The starting design was a nanobody that sat across a loop and the neighboring helices of its target, GTPase activating protein homolog 4 (mgp4) from Dictyostelium discoideum. All structures and changes in binding described here came from computation, not experiment.

Target: IPIEEIMFKQKSKFPNLDIPYILVLLVNLIKKLDNGMGMKTEGIFRIPGHTSEVNALKKLINEQGEYQFPPDLYSIHPIASLLKLWLREMPQPLIPNYVYDKSLECQSIEEFIVFFKFLPASNQKIITYLAGFLNELVQPDNVVTSKMNLDNVAMVFAPSFLRCDSQDMILANVDREKTLVKLIIEGYLKLS

Starting nanobody: EVQLVESGGGLVQPGGSLRLSCAASGFTFSDYEMGWFRQAPGQEREFVALISWSGGSTDYSDSAKGRFTISRDNAKNTVYLQMNSLKPEDTGVYFCAASRDYYTESGLYDYWGQGTQVTVSS

This is the structural model for those sequences.
Amino acid sequence: IPIEEIMFKQKSKFPNLDIPYILVLLVNLIKKLDNGMGMKTEGIFRIPGHTSEVNALKKLINEQGEYQFPPDLYSIHPIASLLKLWLREMPQPLIPNYVYDKSLECQSIEEFIVFFKFLPASNQKIITYLAGFLNELVQPDNVVTSKMNLDNVAMVFAPSFLRCDSQDMILANVDREKTLVKLIIEGYLKLS
Amino acid sequence: EVQLVESGGGLVQPGGSLRLSCAASGFTFSDYEMGWFRQAPGQEREFVALISWSGGSTDYSDSAKGRFTISRDNAKNTVYLQMNSLKPEDTGVYFCAASRDYYTESGLYDYWGQGTQVTVSS
């Protein structure tokens, strides 16, 4: 469902939250699981959760509401997979299709910031939130154990931020998409 | 140019075995998750098996689990589907597909092969 409908439905329970609660839930689970060591999990976001576990989580959230989920029984990989999948399955990508080509022209965080300020407000808030989380994820004390550096994280998250509508351009744009996501992660403090 | 070329299909009796191969070219094979899908006449394309980029993770549809094994050889840019204990219900065209992430939904796959026919009949 569209981001605007999500924000409308959650307002009664989370009136002061300006991004979808499911994102906050999944990010907080990753940070808290494994005695706070979730972001140090080797291959996080690269090693997939089993599809049966990801589907079970998705069903539970959809049927019981995303707010009363007992997360301590699940491992990191299904949670990380669901975060990426949820973003991928939104009706529109975080970087809207109508600005896809323009977004790939950014060669610096400063160029992205000028463009970023014209995105819808909800997209700006979600991108800023995720960029902050991903920046923390790629800090050296996490990477030494997780083996997931900035380049790796940008590569696996690119499909969650952007959607290429032209099949013959998918390969040509892979490195450009990765580069854009790297700019977003590195420059997240400037997005505020 | 991206190409996925399936082979190894054919006619086999119920209870028999087949090994499908899919040769990939035109992209960095080891960066892609690979899937097998099948389509029976008059049916939608359905998920069969999925393998992660490294080969470290696999998943199967309920109908395939226990009978089919997906594997990959990144040095040969090839993904395989070993199909054992074949049933008439397994009849269809089998497609190899590549995606940038680990999906069971066919609509999220970037590249597709032409397919190879598998027919299970006495």

Numbering is sequential along each chain and follows no antibody scheme. The binder's CDR2 loop lay against target residues R46, P48, H50 and T51, while F27 in CDR1 met target L171. In CDR3, R100 and D101 formed salt bridges with target E177 and K84, respectively. Binder Y103 and L108 rested on target R88, and binder D110 and Y111 on target I170.

## Trial 1: Y102W, D110F, Y111F

The binder replacements Y102W, D110F and Y111F ranked worse than the start. The tryptophan stayed against target P48 and hydrogen-bonded to T51, while binder F111 shifted from target I170 to L171. Position 110 lost its backbone hydrogen bond to target Q167, and binder D59 and Y103 lost some packing, suggesting that the added bulk disturbed the fit. The start remained the working design.

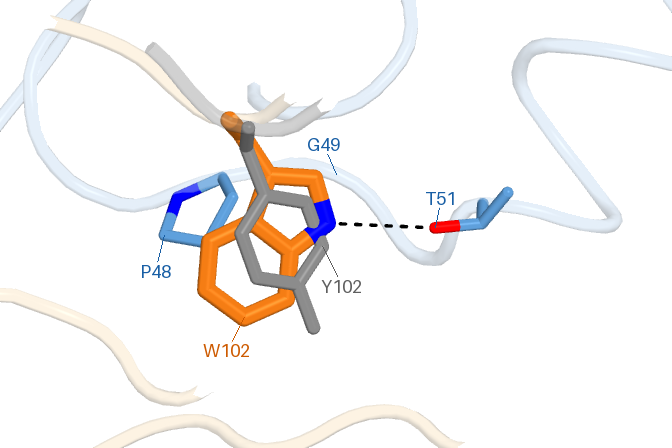
Y102W beside target P48, G49 and T51, with the old side chain gray, the new one orange and target residues blue. Dashes in these pictures mark polar contacts in a single prediction; the text goes by what most predictions agree on, which may be fewer bonds.

## Trial 2: E33A, S106G, G107D, L108F

With E33A, S106G, G107D and L108F, predicted affinity increased greatly, and all four entered the working design. Where leucine had packed against target R88, the phenylalanine also reached E89, plausibly laying its ring on the carbon portions of both side chains. The other three new residues made no lasting target contact but may have influenced loop shape, so the gain could not be assigned to F108 alone.

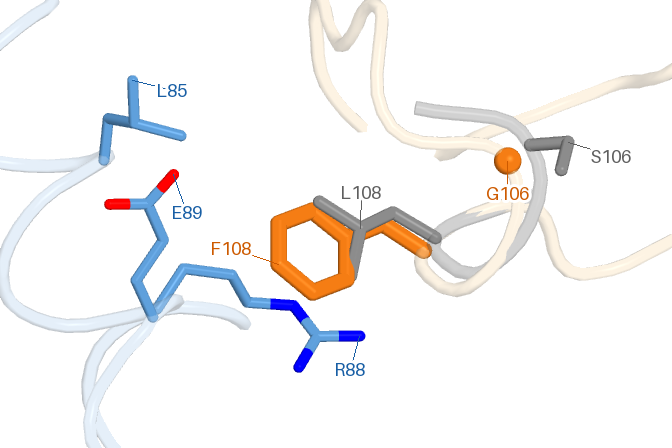
L108F and S106G with target L85, R88 and E89.

## Trial 3: L50F, S52T

L50F and S52T were predicted to be tolerated, with no clear advantage, and were not kept. Binder position 50 exchanged a glancing contact with target T51 for packing on P48, which threonine touched as serine had. Binder Y102 gained a hydrogen bond to target S81, but packing on target P159, T51 and L85 was lost. Gains and losses may have canceled.

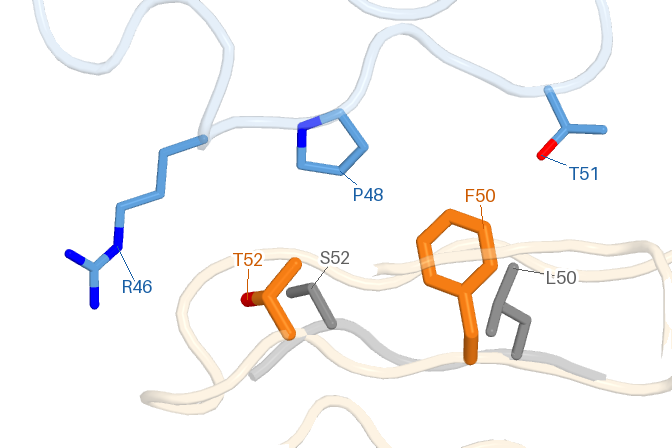
S52T and L50F with target R46, P48 and T51.

## Trial 4: L50F, S52T, D107E

Combining L50F and S52T with D107E was predicted to diminish binding, and the working design stood. Positions 50 and 52 behaved as in the preceding trial, leaving D107E as the distinguishing replacement. Neither acid at 107 held a target contact, but binder E105 now lay near target E89, suggesting an indirect cost from repulsion between negative charges.

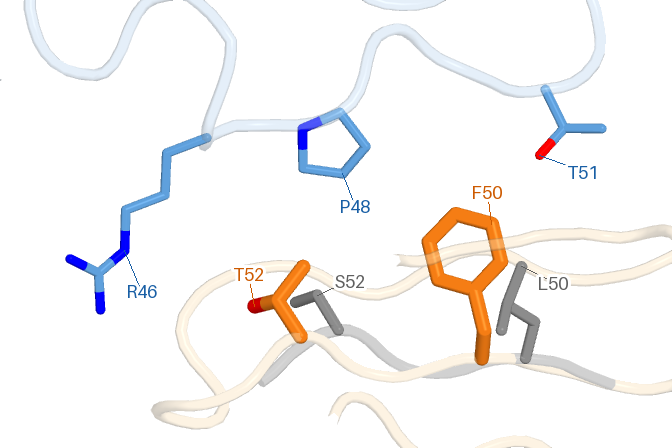
S52T and L50F in the D107E variant, with target R46, P48 and T51.

## Trial 5: R100F, D101R, F108E

The variant bearing R100F, D101R and F108E ranked far worse and was dropped. It could not be placed reliably on the target, so its contacts were uncertain. The replacements removed the partners of target E177 and K84, along with the ring against target R88 and E89. Losing complementary charges and packing together was a likely cause.

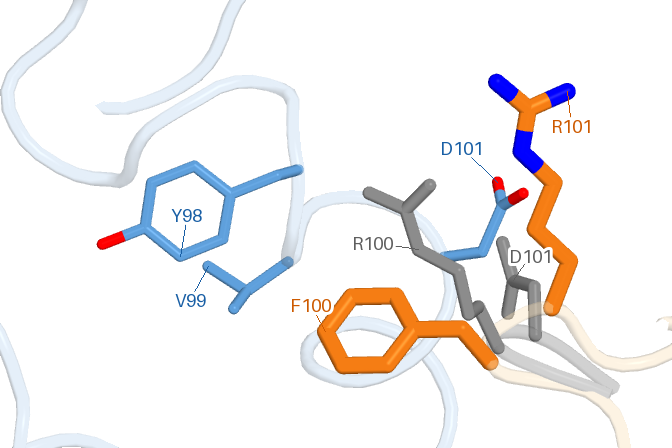
Binder R100F and D101R with the target's Y98, V99 and D101, the old binder superimposed on the new pose.

## Trial 6: F108Y

F108Y alone decreased predicted affinity, so phenylalanine stayed. Tyrosine packed against the same target residues, R88 and E89, and the contacts did not explain the difference. Its hydroxyl may have needed more room or lost water without finding a partner.

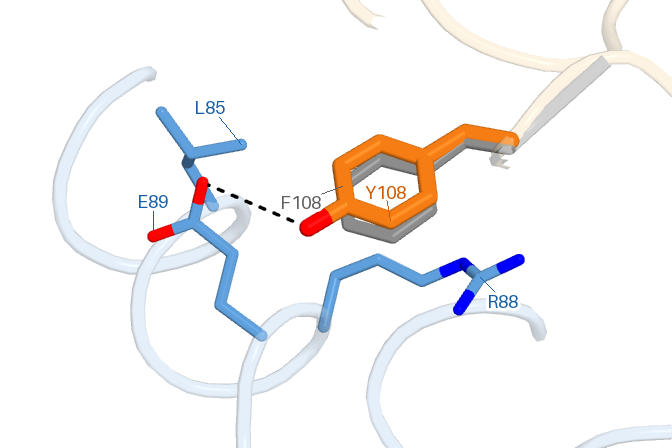
F108Y with target L85, R88 and E89.

## Trial 7: F108W

F108W was predicted to be severely damaging and was discarded. Contact with target R88 and E89 again persisted. Since the penalty grew from tyrosine to tryptophan, the site probably had little room for anything larger than phenylalanine.

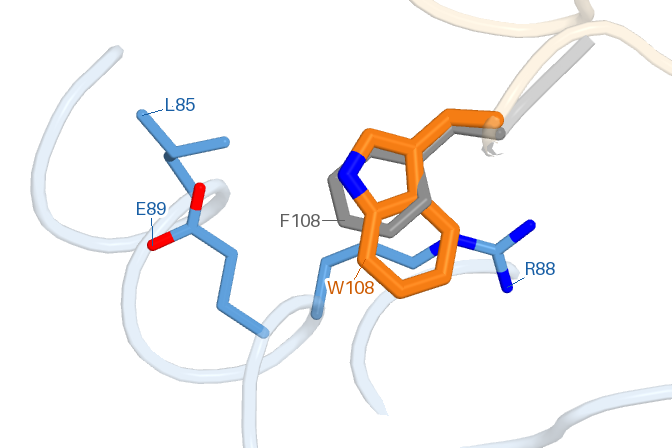
F108W with target L85, R88 and E89.

## Trial 8: Y32W, S54D, E105Q

Together, Y32W, S54D and E105Q were predicted to boost binding, and they joined the working design. Binder Q105 hydrogen-bonded to target E89, whereas glutamate had made no stable contact. An amide can donate such a bond to a carboxylate without the repulsion of a second acid. Binder W32 brushed target I170, L171 and V174, where tyrosine had brushed only L171, and position 54 still had no firm partner. The individual contributions were not separated.

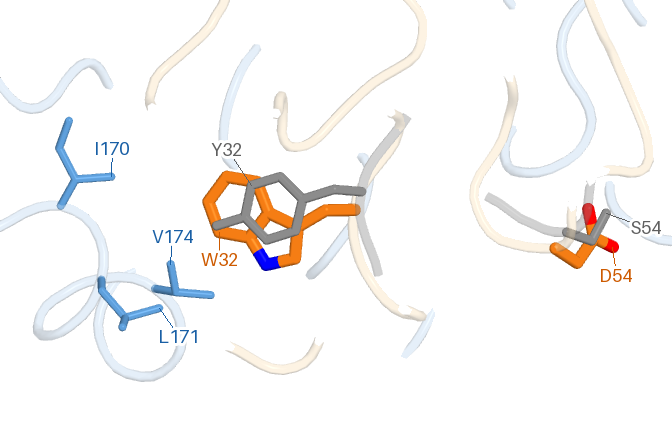
Y32W and S54D with target I170, L171 and V174.

## Trial 9: W32F, D54S, Q105E

After W32F, D54S and Q105E, predicted affinity decreased sharply, and none was retained. Binder F32 packed on target L171, and S54 made no lasting contact. Restoring glutamate at 105 removed the hydrogen bond to target E89, which may have contributed, although the contacts hardly accounted for so large a fall.

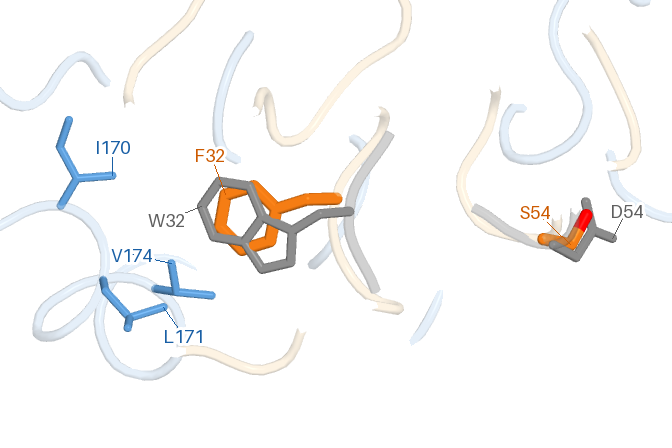
W32F and D54S with target I170, L171 and V174.

## Trial 10: S52T

On its own, S52T ranked worse and was set aside. Both residues packed on target P48. Binder Y102 gained hydrogen bonds to target G49 and S81, while binder D59 lost its bond to the backbone of target T51. Threonine's extra methyl group may have nudged CDR2 out of position.

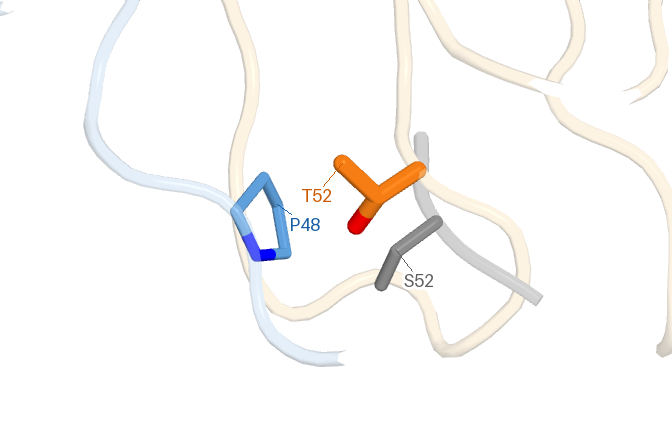
S52T with target P48.

## Trial 11: L50Y, S52T, S57E

The set L50Y, S52T and S57E was predicted to be slightly advantageous and was carried into the working design. Unlike leucine, binder Y50 packed on target P48, and aromatic faces generally pair well with proline rings. Binder T52 kept its contact with that proline, while E57 covered both it and target I47. Elsewhere, binder D54 gained a salt bridge to target R46 and binder W53 reached target V156, though binder Y103 left target L85. The broader contact may have offset the cost that threonine showed alone.

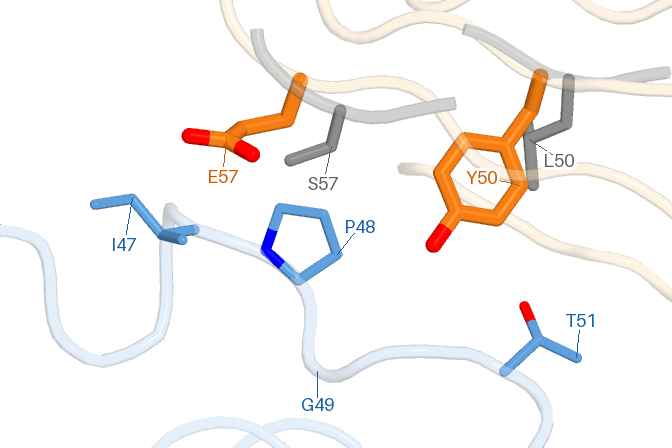
S57E and L50Y with target I47, P48, G49 and T51.

## Trial 12: Y50F, D54R

Y50F with D54R left predicted affinity about the same, and the working design was unchanged. Phenylalanine preserved the packing on target P48, suggesting that the hydroxyl was dispensable. Arginine turned the salt bridge with target R46 into a close pairing of positive charges. Either that bridge mattered little or new packing, including binder D31 on target M155, compensated.

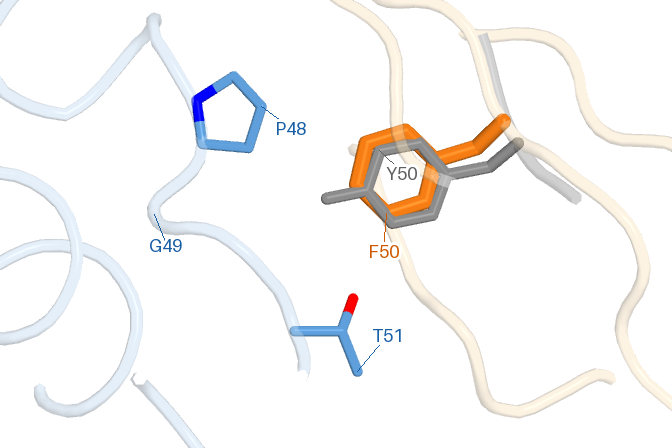
Y50F with target P48, G49 and T51.

## Trial 13: G55S, T104E, Q105E

G55S, T104E and Q105E were predicted to diminish binding and were not adopted. Binder position 104 traded packing on target T51 for a hydrogen bond to target N55. Position 105 lost its now faint contacts with target L85 and E89, and binder S55 found no partner. The new bond apparently did not repay the lost packing or the added negative charge.

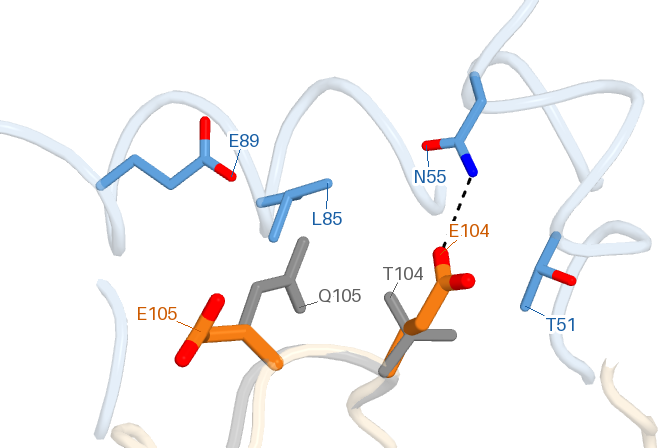
T104E and Q105E with target T51, N55, L85 and E89.

## Trial 14: S30D, G55R, Q105E

A variant with S30D, G55R and Q105E ranked about level with the working design and did not replace it. Where glycine had made no stable contact, binder R55 formed a salt bridge with target E42 but also lay against the like-charged target R46, perhaps balancing attraction with repulsion. Binder D30 and E105 held no target contacts. Glutamine at 105 thus appeared nonessential in this combination.

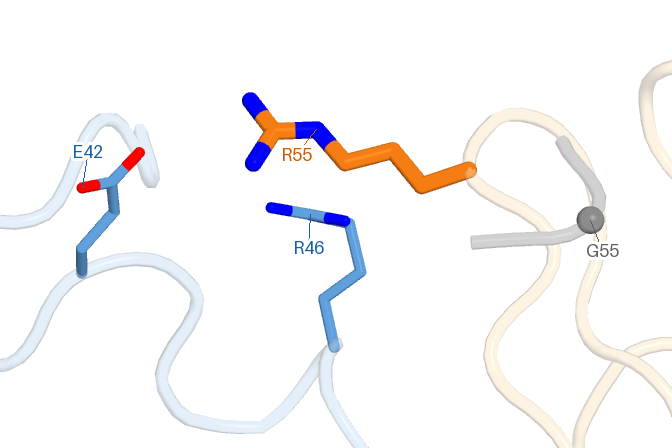
G55R with target E42 and R46, the old binder superimposed on the new pose.

## Trial 15: Y102I, F108E

Y102I and F108E were predicted to be highly damaging and were rejected. No dependable binding arrangement emerged. Binder Y102 had packed on target I47 and P48 and hydrogen-bonded to target S81 and K84, bonds that an isoleucine side chain cannot make. Glutamate at 108 would have put an acid beside target E89. Both variants containing F108E lacked a reliable pose, but neither isolated its effect.

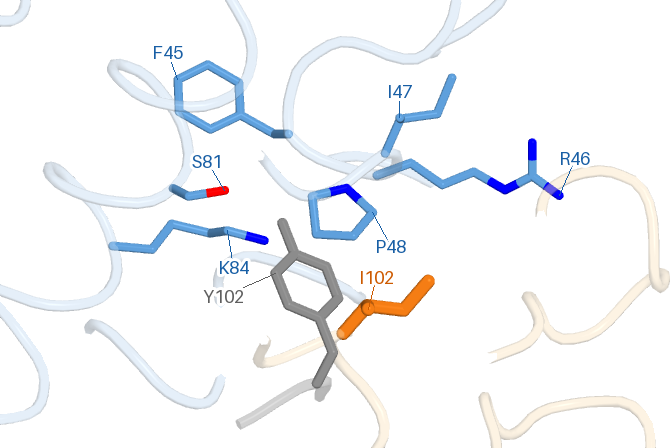
Y102I with target F45, R46, I47, P48, S81 and K84.

## The resulting design

The best design overall came from trial 11. It ranked far better than the start and had a confidently modeled interface, carrying Y32W, E33A, L50Y, S52T, S54D, S57E, E105Q, S106G, G107D and L108F.

Final nanobody: EVQLVESGGGLVQPGGSLRLSCAASGFTFSDWAMGWFRQAPGQEREFVAYITWDGGETDYSDSAKGRFTISRDNAKNTVYLQMNSLKPEDTGVYFCAASRDYYTQGDFYDYWGQGTQVTVSS

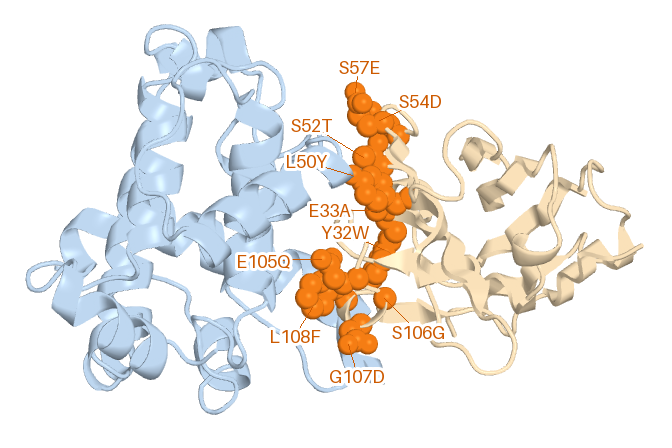
The whole final complex, with the target pale blue, the binder pale orange and side chains that differ from the start as orange spheres.

The predictions favored a binder that covered the target loop from R46 to T51 while holding the adjacent helices with CDR3. On the loop, this meant aromatic binder residues at 50 and 102 around target P48, with tyrosine at 102 also supplying hydrogen bonds. Binder W53 lay on target R46, and binder D59 and T104 held target T51. On the helices, the clearest preference was phenylalanine at binder 108 against target R88 and E89. The favored design also kept a positive residue at 100 for target E177, an acid at 101 for target K84, and aromatics at 27 and 32 for target L171, although none of these was tested singly.

The predictions argued against larger rings at binder 108, glutamate in place of aspartate at 107, and threonine at 52 without accompanying changes nearby. More tentatively, they favored a neutral amide at 105 and disfavored glutamate at 104 or 108.